User: The target is an outer membrane beta-barrel domain protein from Chitinophagaceae. Where does this 89-residue minibinder sit on it?

Target: MKMLLVASMLIGMNVNAQSTASGTDATKVVFFEVGGPGLISVNYDMRFGKTNDGFGFRAGFGGWSLKNSKLLLIPLGLNYITGKNGRDYFEVGAGSTIVSNSDKDPGDGPFKNSFGFISLGYRKQPVDGGYFFKAALVPVFGKGFFWPYYAGVGFGYAF

Starting binder: SEEELKELEKELDEAIAEAVLAIIIVQLPNFGMIYAYDEVVADDDDDDYDEKLKELKKLFKKIFPIQYKLLKKAFLKVLKVLKEIKEAQ

This is the structural model for those sequences.
């Protein structure tokens, strides 16, 4: 499983660097994320401009089933990415996740209620499109908690 | 030199892969702690709720330094290679 993921990343780098259908950068991404602000989520991300760098936003839809509650998460955020080789970027971002909790009186604590987050990390987003990958440290904070070493990993496709 | 830059770019790829691995390793116990916290809160009518919460916070305090050390090591390695690339240009 993990060897297939690494091989897919390497193959995607070579193939996608040679093909661009539109002549514009691949500024849009759909990706699945494990961890991060959506816990387990499907996400959309795009640059506000036409180049594969700079400011953009993310929005997603996630869920998590605990023994005593079911969570529906909508992470929303802004981010900035920068890189020089058209493929590898550093990301910094911030946002908030809206949480709908099946427990009507969830109390305080991690992921029970809506929360804020910061994202610091790496993304592979080929300028010519193709396989997308991100890994980020995602500090989360909210009512009654601060979790500085929370993180997330995402896989998807840039277009 | 062009050959030196190619070698440094390979080192950067390796440092990034190690940082990605560090991020994955750091996240695994976080999911466990999410489940553990939910279990403590679910038993909040228990006499030992405060003791259970204190034990959970003690566990967080043990895990956080380990996570910090892994992330710091990986981050500093990436920065070192980036600095060398900048100096080679």
């Amino acid at each position: 499983m993990k060897m297939l993921l690494v091989a897919s990343m390497l193959i995607g780098m070579n193939v996608n660097a040679q093909s661009t259908a539109s002549g514009t950068d691949a500024t849009k991404v759909v990706f699945f994320e494990v961890g991060g602000p959506g816990l387990i989520s499907v996400n959309y991300d795009m640059r506000f401009g036409k180049t594969n760098d700079g400011f953009g936003f993310r929005a997603g839809f996630g869920g998590w089933s605990l023994k005593n509650s079911k969570l529906l998460l909508i992470p929303l955020g802004l981010n900035y990415i920068t890189g020089k080789n058209g493929r590898d970027y550093f990301e910094v971002g911030a946002g908030s996740t809206i949480v709908s909790n099946s427990d009507k009186d969830p109390g305080d604590g991690p992921f029970k209620n809506s929360f804020g987050f910061i994202s610091l990390g790496y993304r592979k987003q080929p300028v010519d499109g193709g396989y997308f990958f991100k890994a980020a440290l995602v500090p989360v904070f909210g009512k009654g908690f601060f979790w500085p070493y929370y993180a997330g990993v995402g896989f998807g496709y840039a277009f | 030199s062009e050959e030196e830059l190619k070698e440094l770019e390979k080192e950067l790829d390796e440092a990034i892969a190690e940082a990605v691995l560090a991020i994955i390793i750091v996240q695994l116990p976080n999911f466990g702690m999410i489940y553990a916290y939910d279990e403590v809160v679910a038993d909040d009518d228990d006499d030992d709720y405060d003791e259970k919460l204190k034990e959970l916070k003690k566990l967080f305090k043990k895990i956080f330094p380990i996570q910090y050390k892994l992330l710091k090591k990986a981050f500093l390695k990436v920065l070192k290679v980036l600095k060398e690339i900048k100096e080679a240009q």

Advisor: Its two helices lie across the barrel's strands, from target Y122 past A135 to W64, and reach loops carrying target L66, K112 and Y149. All structures and binding effects here are computed, not measured.

User: The starting design is the incumbent. What does the swap I23L do, where the binder's isoleucine touches target A135 and A136?

Advisor: Predicted affinity holds about level. Leucine also reaches target L137 and A151, but binder L71 loses L137, perhaps an even trade.

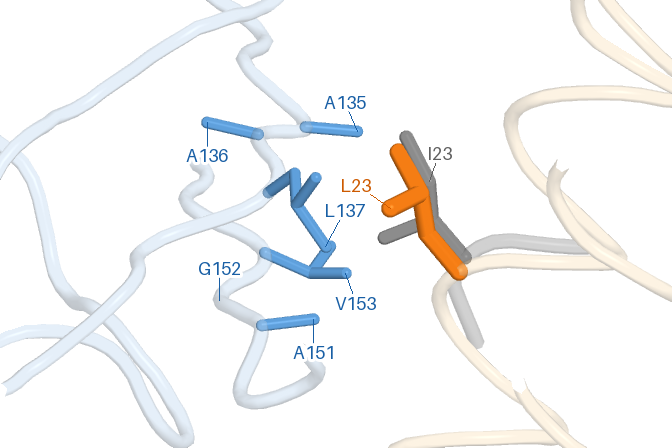
I23L near target A135, A136 and L137, with the old side chain gray, the new orange and target residues blue. In every panel, a dashed line is a polar contact in that particular model; the discussion ignores those that don't recur across predictions.

User: Binder V26 rests on target Y149. What about V26W?

Advisor: Predicted affinity falls sharply. Tryptophan finds no steady partner, and binder N30 loses its hydrogen bonds to target W147 and the Y149 backbone. The bulky ring probably disturbs its neighbours' fit.

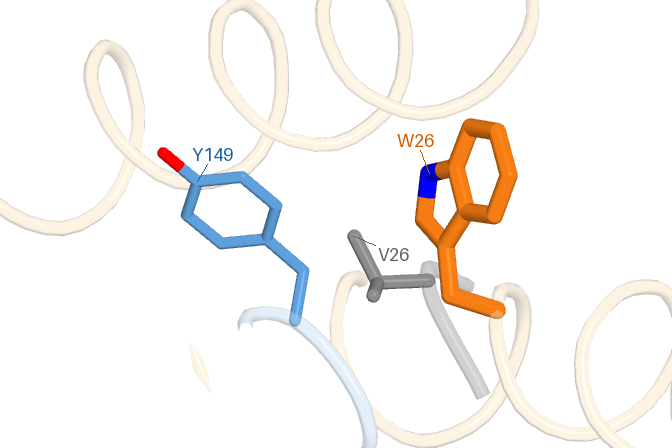
V26W beside target Y149.

User: Binder D38 touches target L66 and forms a salt bridge with K112. And D38I?

Advisor: Little change in affinity is expected. The binder shifts and isoleucine meets target W64, so new nonpolar packing may offset the lost charge pair.

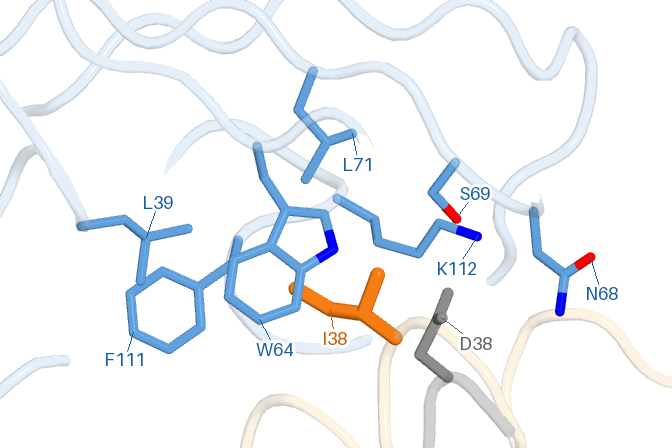
D38I with target L39, W64 and K112.

User: How about I24V, where the isoleucine only grazes target V153?

Advisor: This mutant is predicted to bind about as well. Valine grazes the same residue, suggesting the missing carbon contributes little.

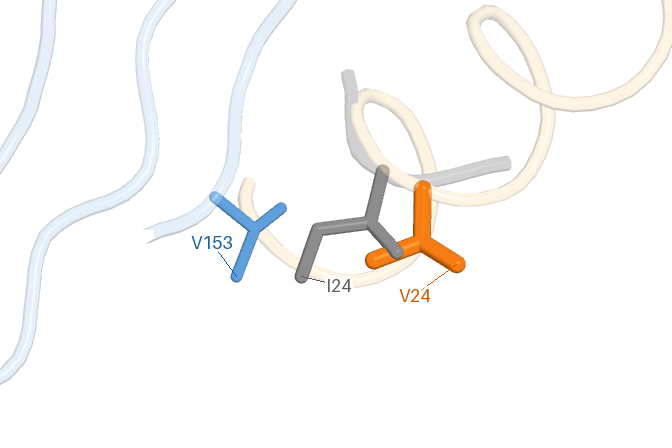
I24V beside target V153.

User: Take F31L, D38E, F64K and L71K together. Binder F31 touches target V34, G35 and W64; D38 pairs with target K112; binder F64 and L71 share target Y149.

Advisor: The combination is expected to reduce affinity greatly, and no reliable pose emerges. Placing lysines against nonpolar surface may be costly, but no swap can be singled out.

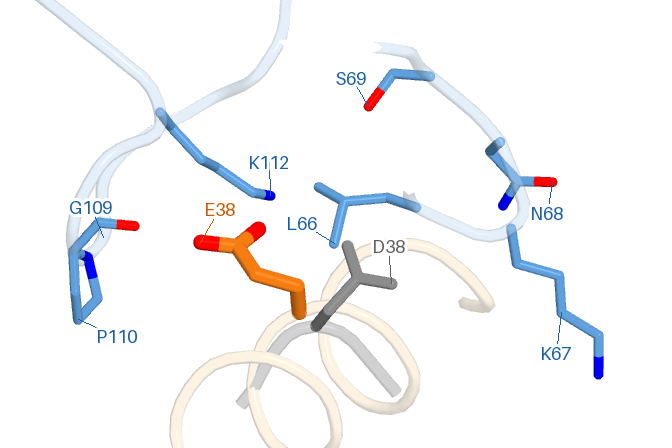
D38E with target L66, K67 and K112.

User: What of I16M, I23R, I34V and D38A? The original residues meet target Y122, A135, W147 and K112, respectively.

Advisor: Predicted affinity falls steeply, leaving the binder's placement uncertain. One possible cause among the four is arginine's charge landing on a nonpolar patch.

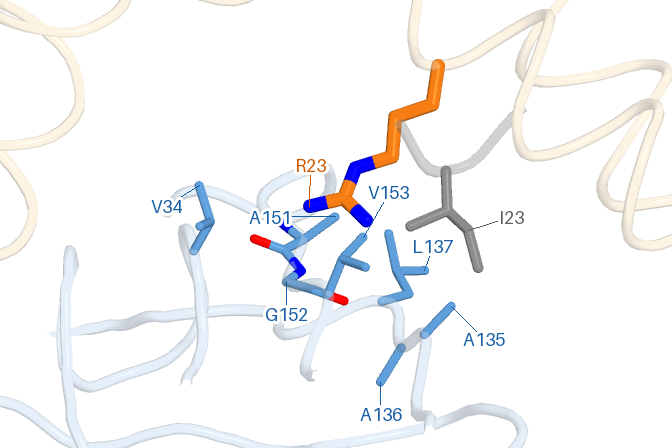
I23R, overlaid on the incumbent's pose, near target A135 and A136.

User: Binder Q27 and N30 hydrogen-bond to the target backbone at A151 and Y149, while D38 and A42 touch target L66 and N68. What happens with Q27W, N30Y, D38N and A42R?

Advisor: The mutant is predicted to bind far worse, with no trustworthy pose. Large rings may not fit where the amides reach the backbone, though the other swaps could contribute.

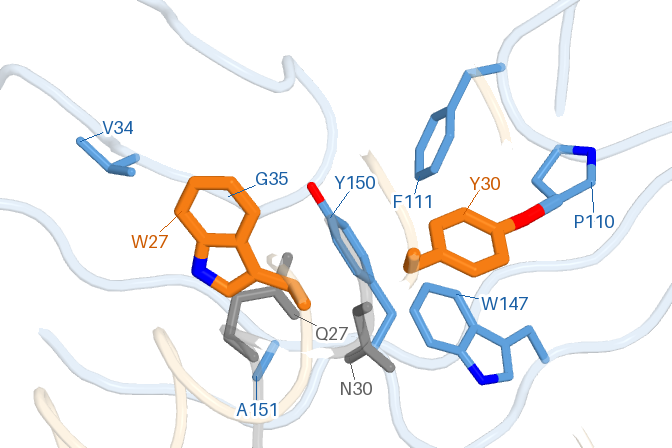
Q27W and N30Y near target W147, Y150 and A151.

User: And L71Y, where the binder's leucine lies against target L137 and Y149?

Advisor: Predicted affinity falls. Tyrosine keeps both partners, but binder V26 loses target Y149, possibly because the larger ring alters the packing there.

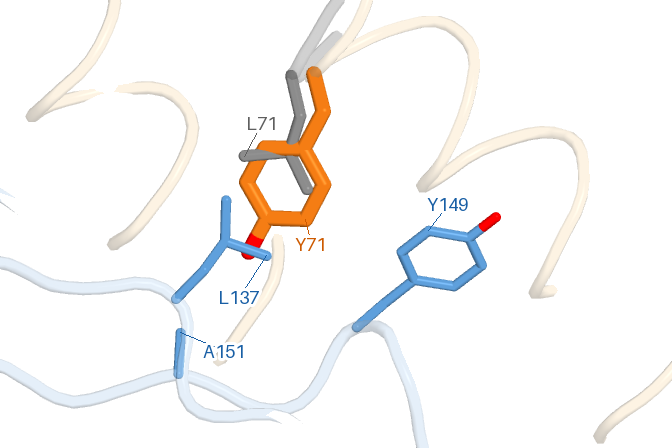
L71Y with target L137 and Y149.

User: Consider I23F, Y37F, D38E and A42D. Binder Y37 hydrogen-bonds to the backbone of target D108 and touches G109, P110 and K112; the others meet target A135, L66 and N68, respectively.

Advisor: Together they are expected to reduce affinity. Binder F23 keeps the old partners, E38 bonds to the backbone of target K67 and N68, and D42 pairs with target K112. Binder F37 retains only target P110, a loss that may outweigh those gains, though the effects aren't separable.

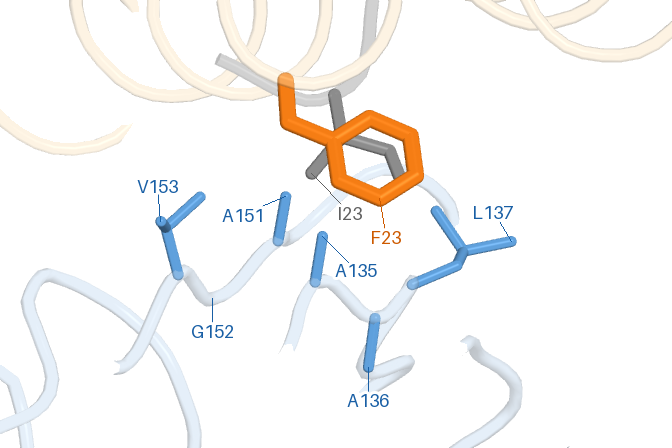
I23F near target A135 and A136.

User: What about D38N alone, replacing the aspartate paired with target K112?

Advisor: Predicted affinity barely moves. Asparagine keeps target L66 without the salt bridge, which, as with D38I, looks dispensable.

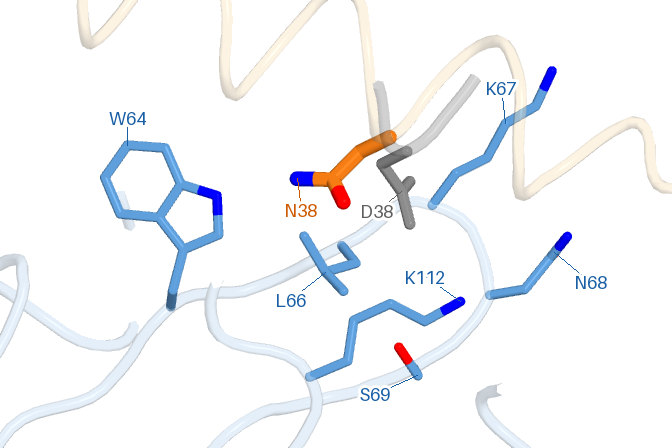
D38N with target L66 and K112.

User: How do N30L, F31S, D38I and Q67Y fare? Binder N30 and Q67 contact target Y149, F31 covers target V34 and W64, and D38 touches target L66.

Advisor: They are predicted to bind much worse, and no dependable pose is found. Since D38I alone is tolerated, suspicion falls on the others, perhaps the lost backbone bond and aromatic packing.

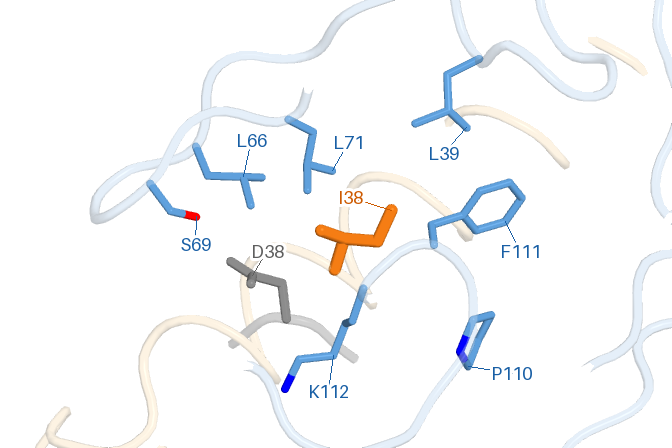
D38I with target L66, F111 and K112.

User: Binder Y35 leans on target W64 and L66. What does Y35W do?

Advisor: It leaves predicted affinity about the same. Tryptophan has the same partners, so its extra surface apparently adds little.

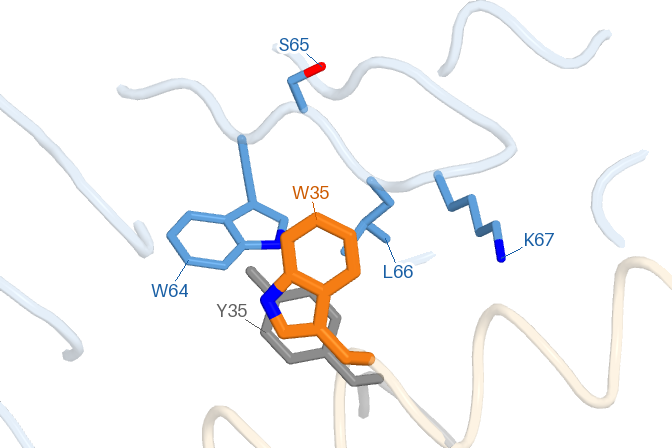
Y35W beside target W64 and L66.

User: And L12F, at a leucine with no steady target contact?

Advisor: Predicted affinity rises, and this mutant becomes the incumbent. Phenylalanine reaches target D88 and F90, probably spanning a gap that leucine cannot.

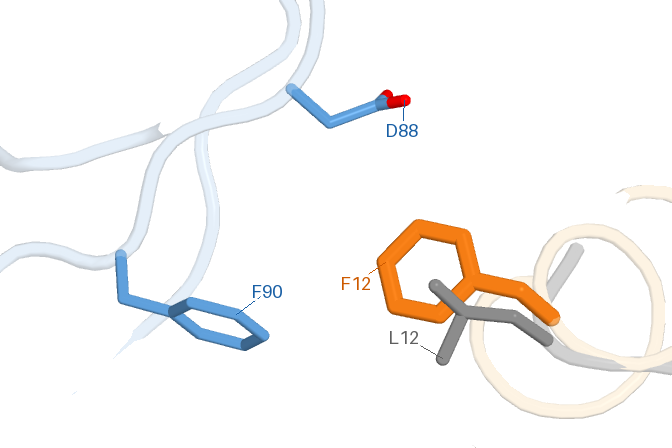
L12F with target D88 and F90.

User: On that background, what about E9D, I16V, Q27E and Q67N? Binder E9 has no steady partner, I16 touches target F90 and Y122, Q27 bonds to target A151, and Q67 meets target Y149.

Advisor: Predicted affinity falls a long way, without a reliable pose. Glutamate lacks glutamine's hydrogen-bond donor, and shorter side chains may loosen the packing, but neither explanation is isolated.

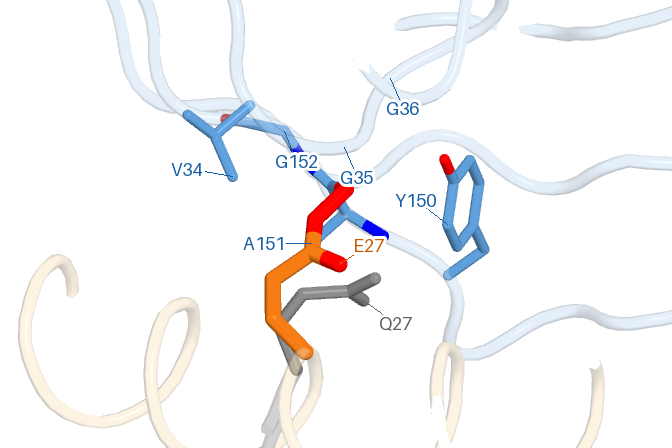
Q27E near target G35, Y150 and A151.

User: In the incumbent, binder L82 touches target F90. What follows from L82A?

Advisor: The swap is expected to reduce affinity. Alanine loses that contact, binder F12 loses target D88, and binder Y37 loses its bond to target D108. Leucine probably helps seat this end of the binder.

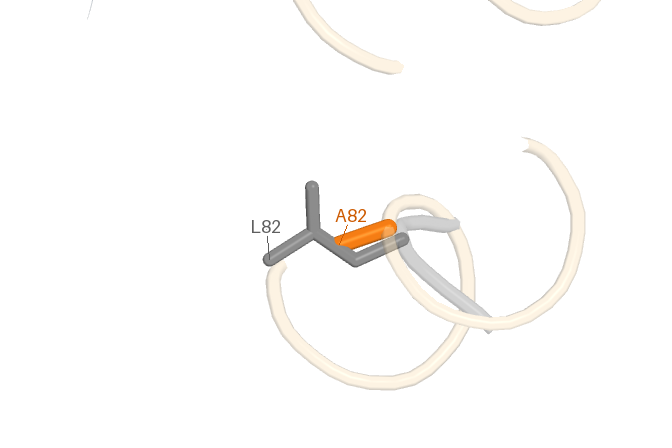
L82A, with the old binder overlaid on the new pose and no target residue near enough to draw.

User: What about E9Y, E39A, V41E and F64T? In the incumbent, E9 and E39 lack steady partners, V41 grazes target P106 and K112, and F64 covers target W147, P148 and Y149.

Advisor: This mutant is predicted to bind better and becomes the incumbent, carrying all four forward. Binder Y9 brushes target N85, A39 remains free, E41 skims target P106, G107 and K112, and T64 keeps only target Y149. Binder I34 gains target W64 and binder Y37 gains target W147, while binder N30 and Y37 each lose a hydrogen bond. These mixed changes don't clearly explain the gain.

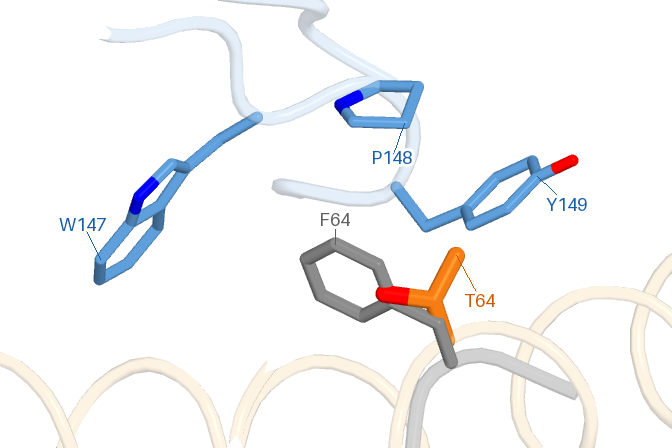
F64T beside target W147, P148 and Y149.

User: And I16L, N30Q, Y35F and F60H? Binder I16 touches target F90 and Y122, Y35 touches target W64 and L66, and binder N30 and F60 share target W147.

Advisor: Predicted affinity falls. Binder Q30 keeps the backbone bond to target Y149, and H60 stays on target W147. However, L16 loses target F90 and F35 loses target L66, so thinner packing may be responsible.

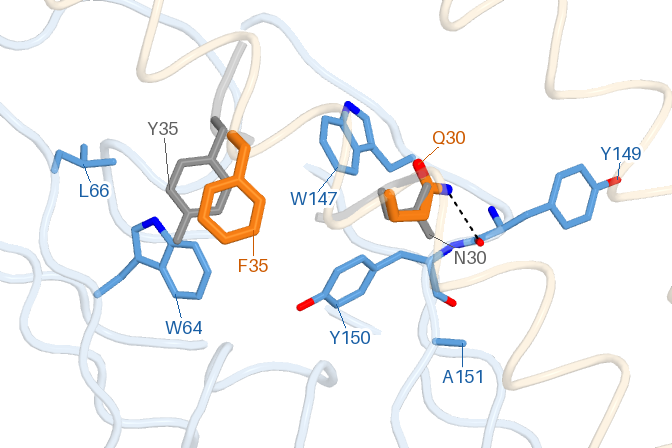
N30Q and Y35F with target W64, L66, W147 and Y149.

User: Binder L79 makes no lasting target contact. What does L79G do?

Advisor: Affinity is expected to stay about level, so the incumbent stands. Glycine has no steady partner either, which probably explains the indifference.

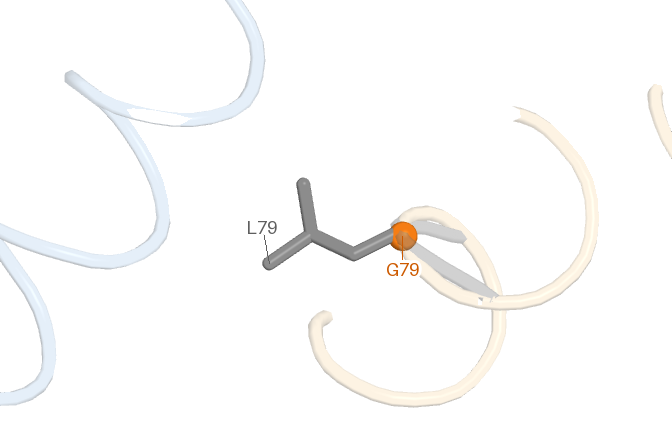
L79G, with the old binder superimposed on the new pose and no target residue close enough to show.

User: Which design is best overall?

Advisor: The one carrying E9Y, L12F, E39A, V41E and F64T. It is predicted to bind far better than the start, with a confidently modelled interface.

Final binder: SEEELKELYKEFDEAIAEAVLAIIIVQLPNFGMIYAYDAVEADDDDDDYDEKLKELKKLFKKITPIQYKLLKKAFLKVLKVLKEIKEAQ

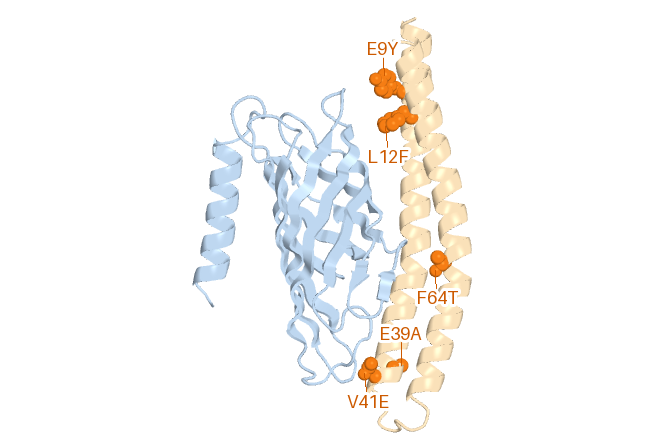
The final complex, with the target pale blue, the binder pale orange and side chains changed from the start as orange spheres.

User: What does this target want from a binder?

Advisor: The predictions favor a long nonpolar face against the barrel. Binder F12, I16 and L82 gather around target F90, with phenylalanine preferred to leucine at 12 and leucine to alanine at 82. Binder V20 and I23 cover target A135, while binder F31, I34 and Y35 meet target W64. Position 23 also accepts leucine, and 35 tryptophan.

In the middle, the favored design keeps the amides of binder Q27 and N30 bonded to the target backbone, although these positions change only alongside other swaps. Around target Y149, the predictions prefer aliphatic binder V26 and L71 to tryptophan and tyrosine, respectively. Binder positions 24, 38 and 79 tolerate the single swaps tried.

The clearest things to avoid are those larger rings at 26 and 71 and a shortened side chain at 82. Less directly, the combined mutants argue against putting charges on the nonpolar face or giving up the backbone hydrogen bonds at 27 and 30.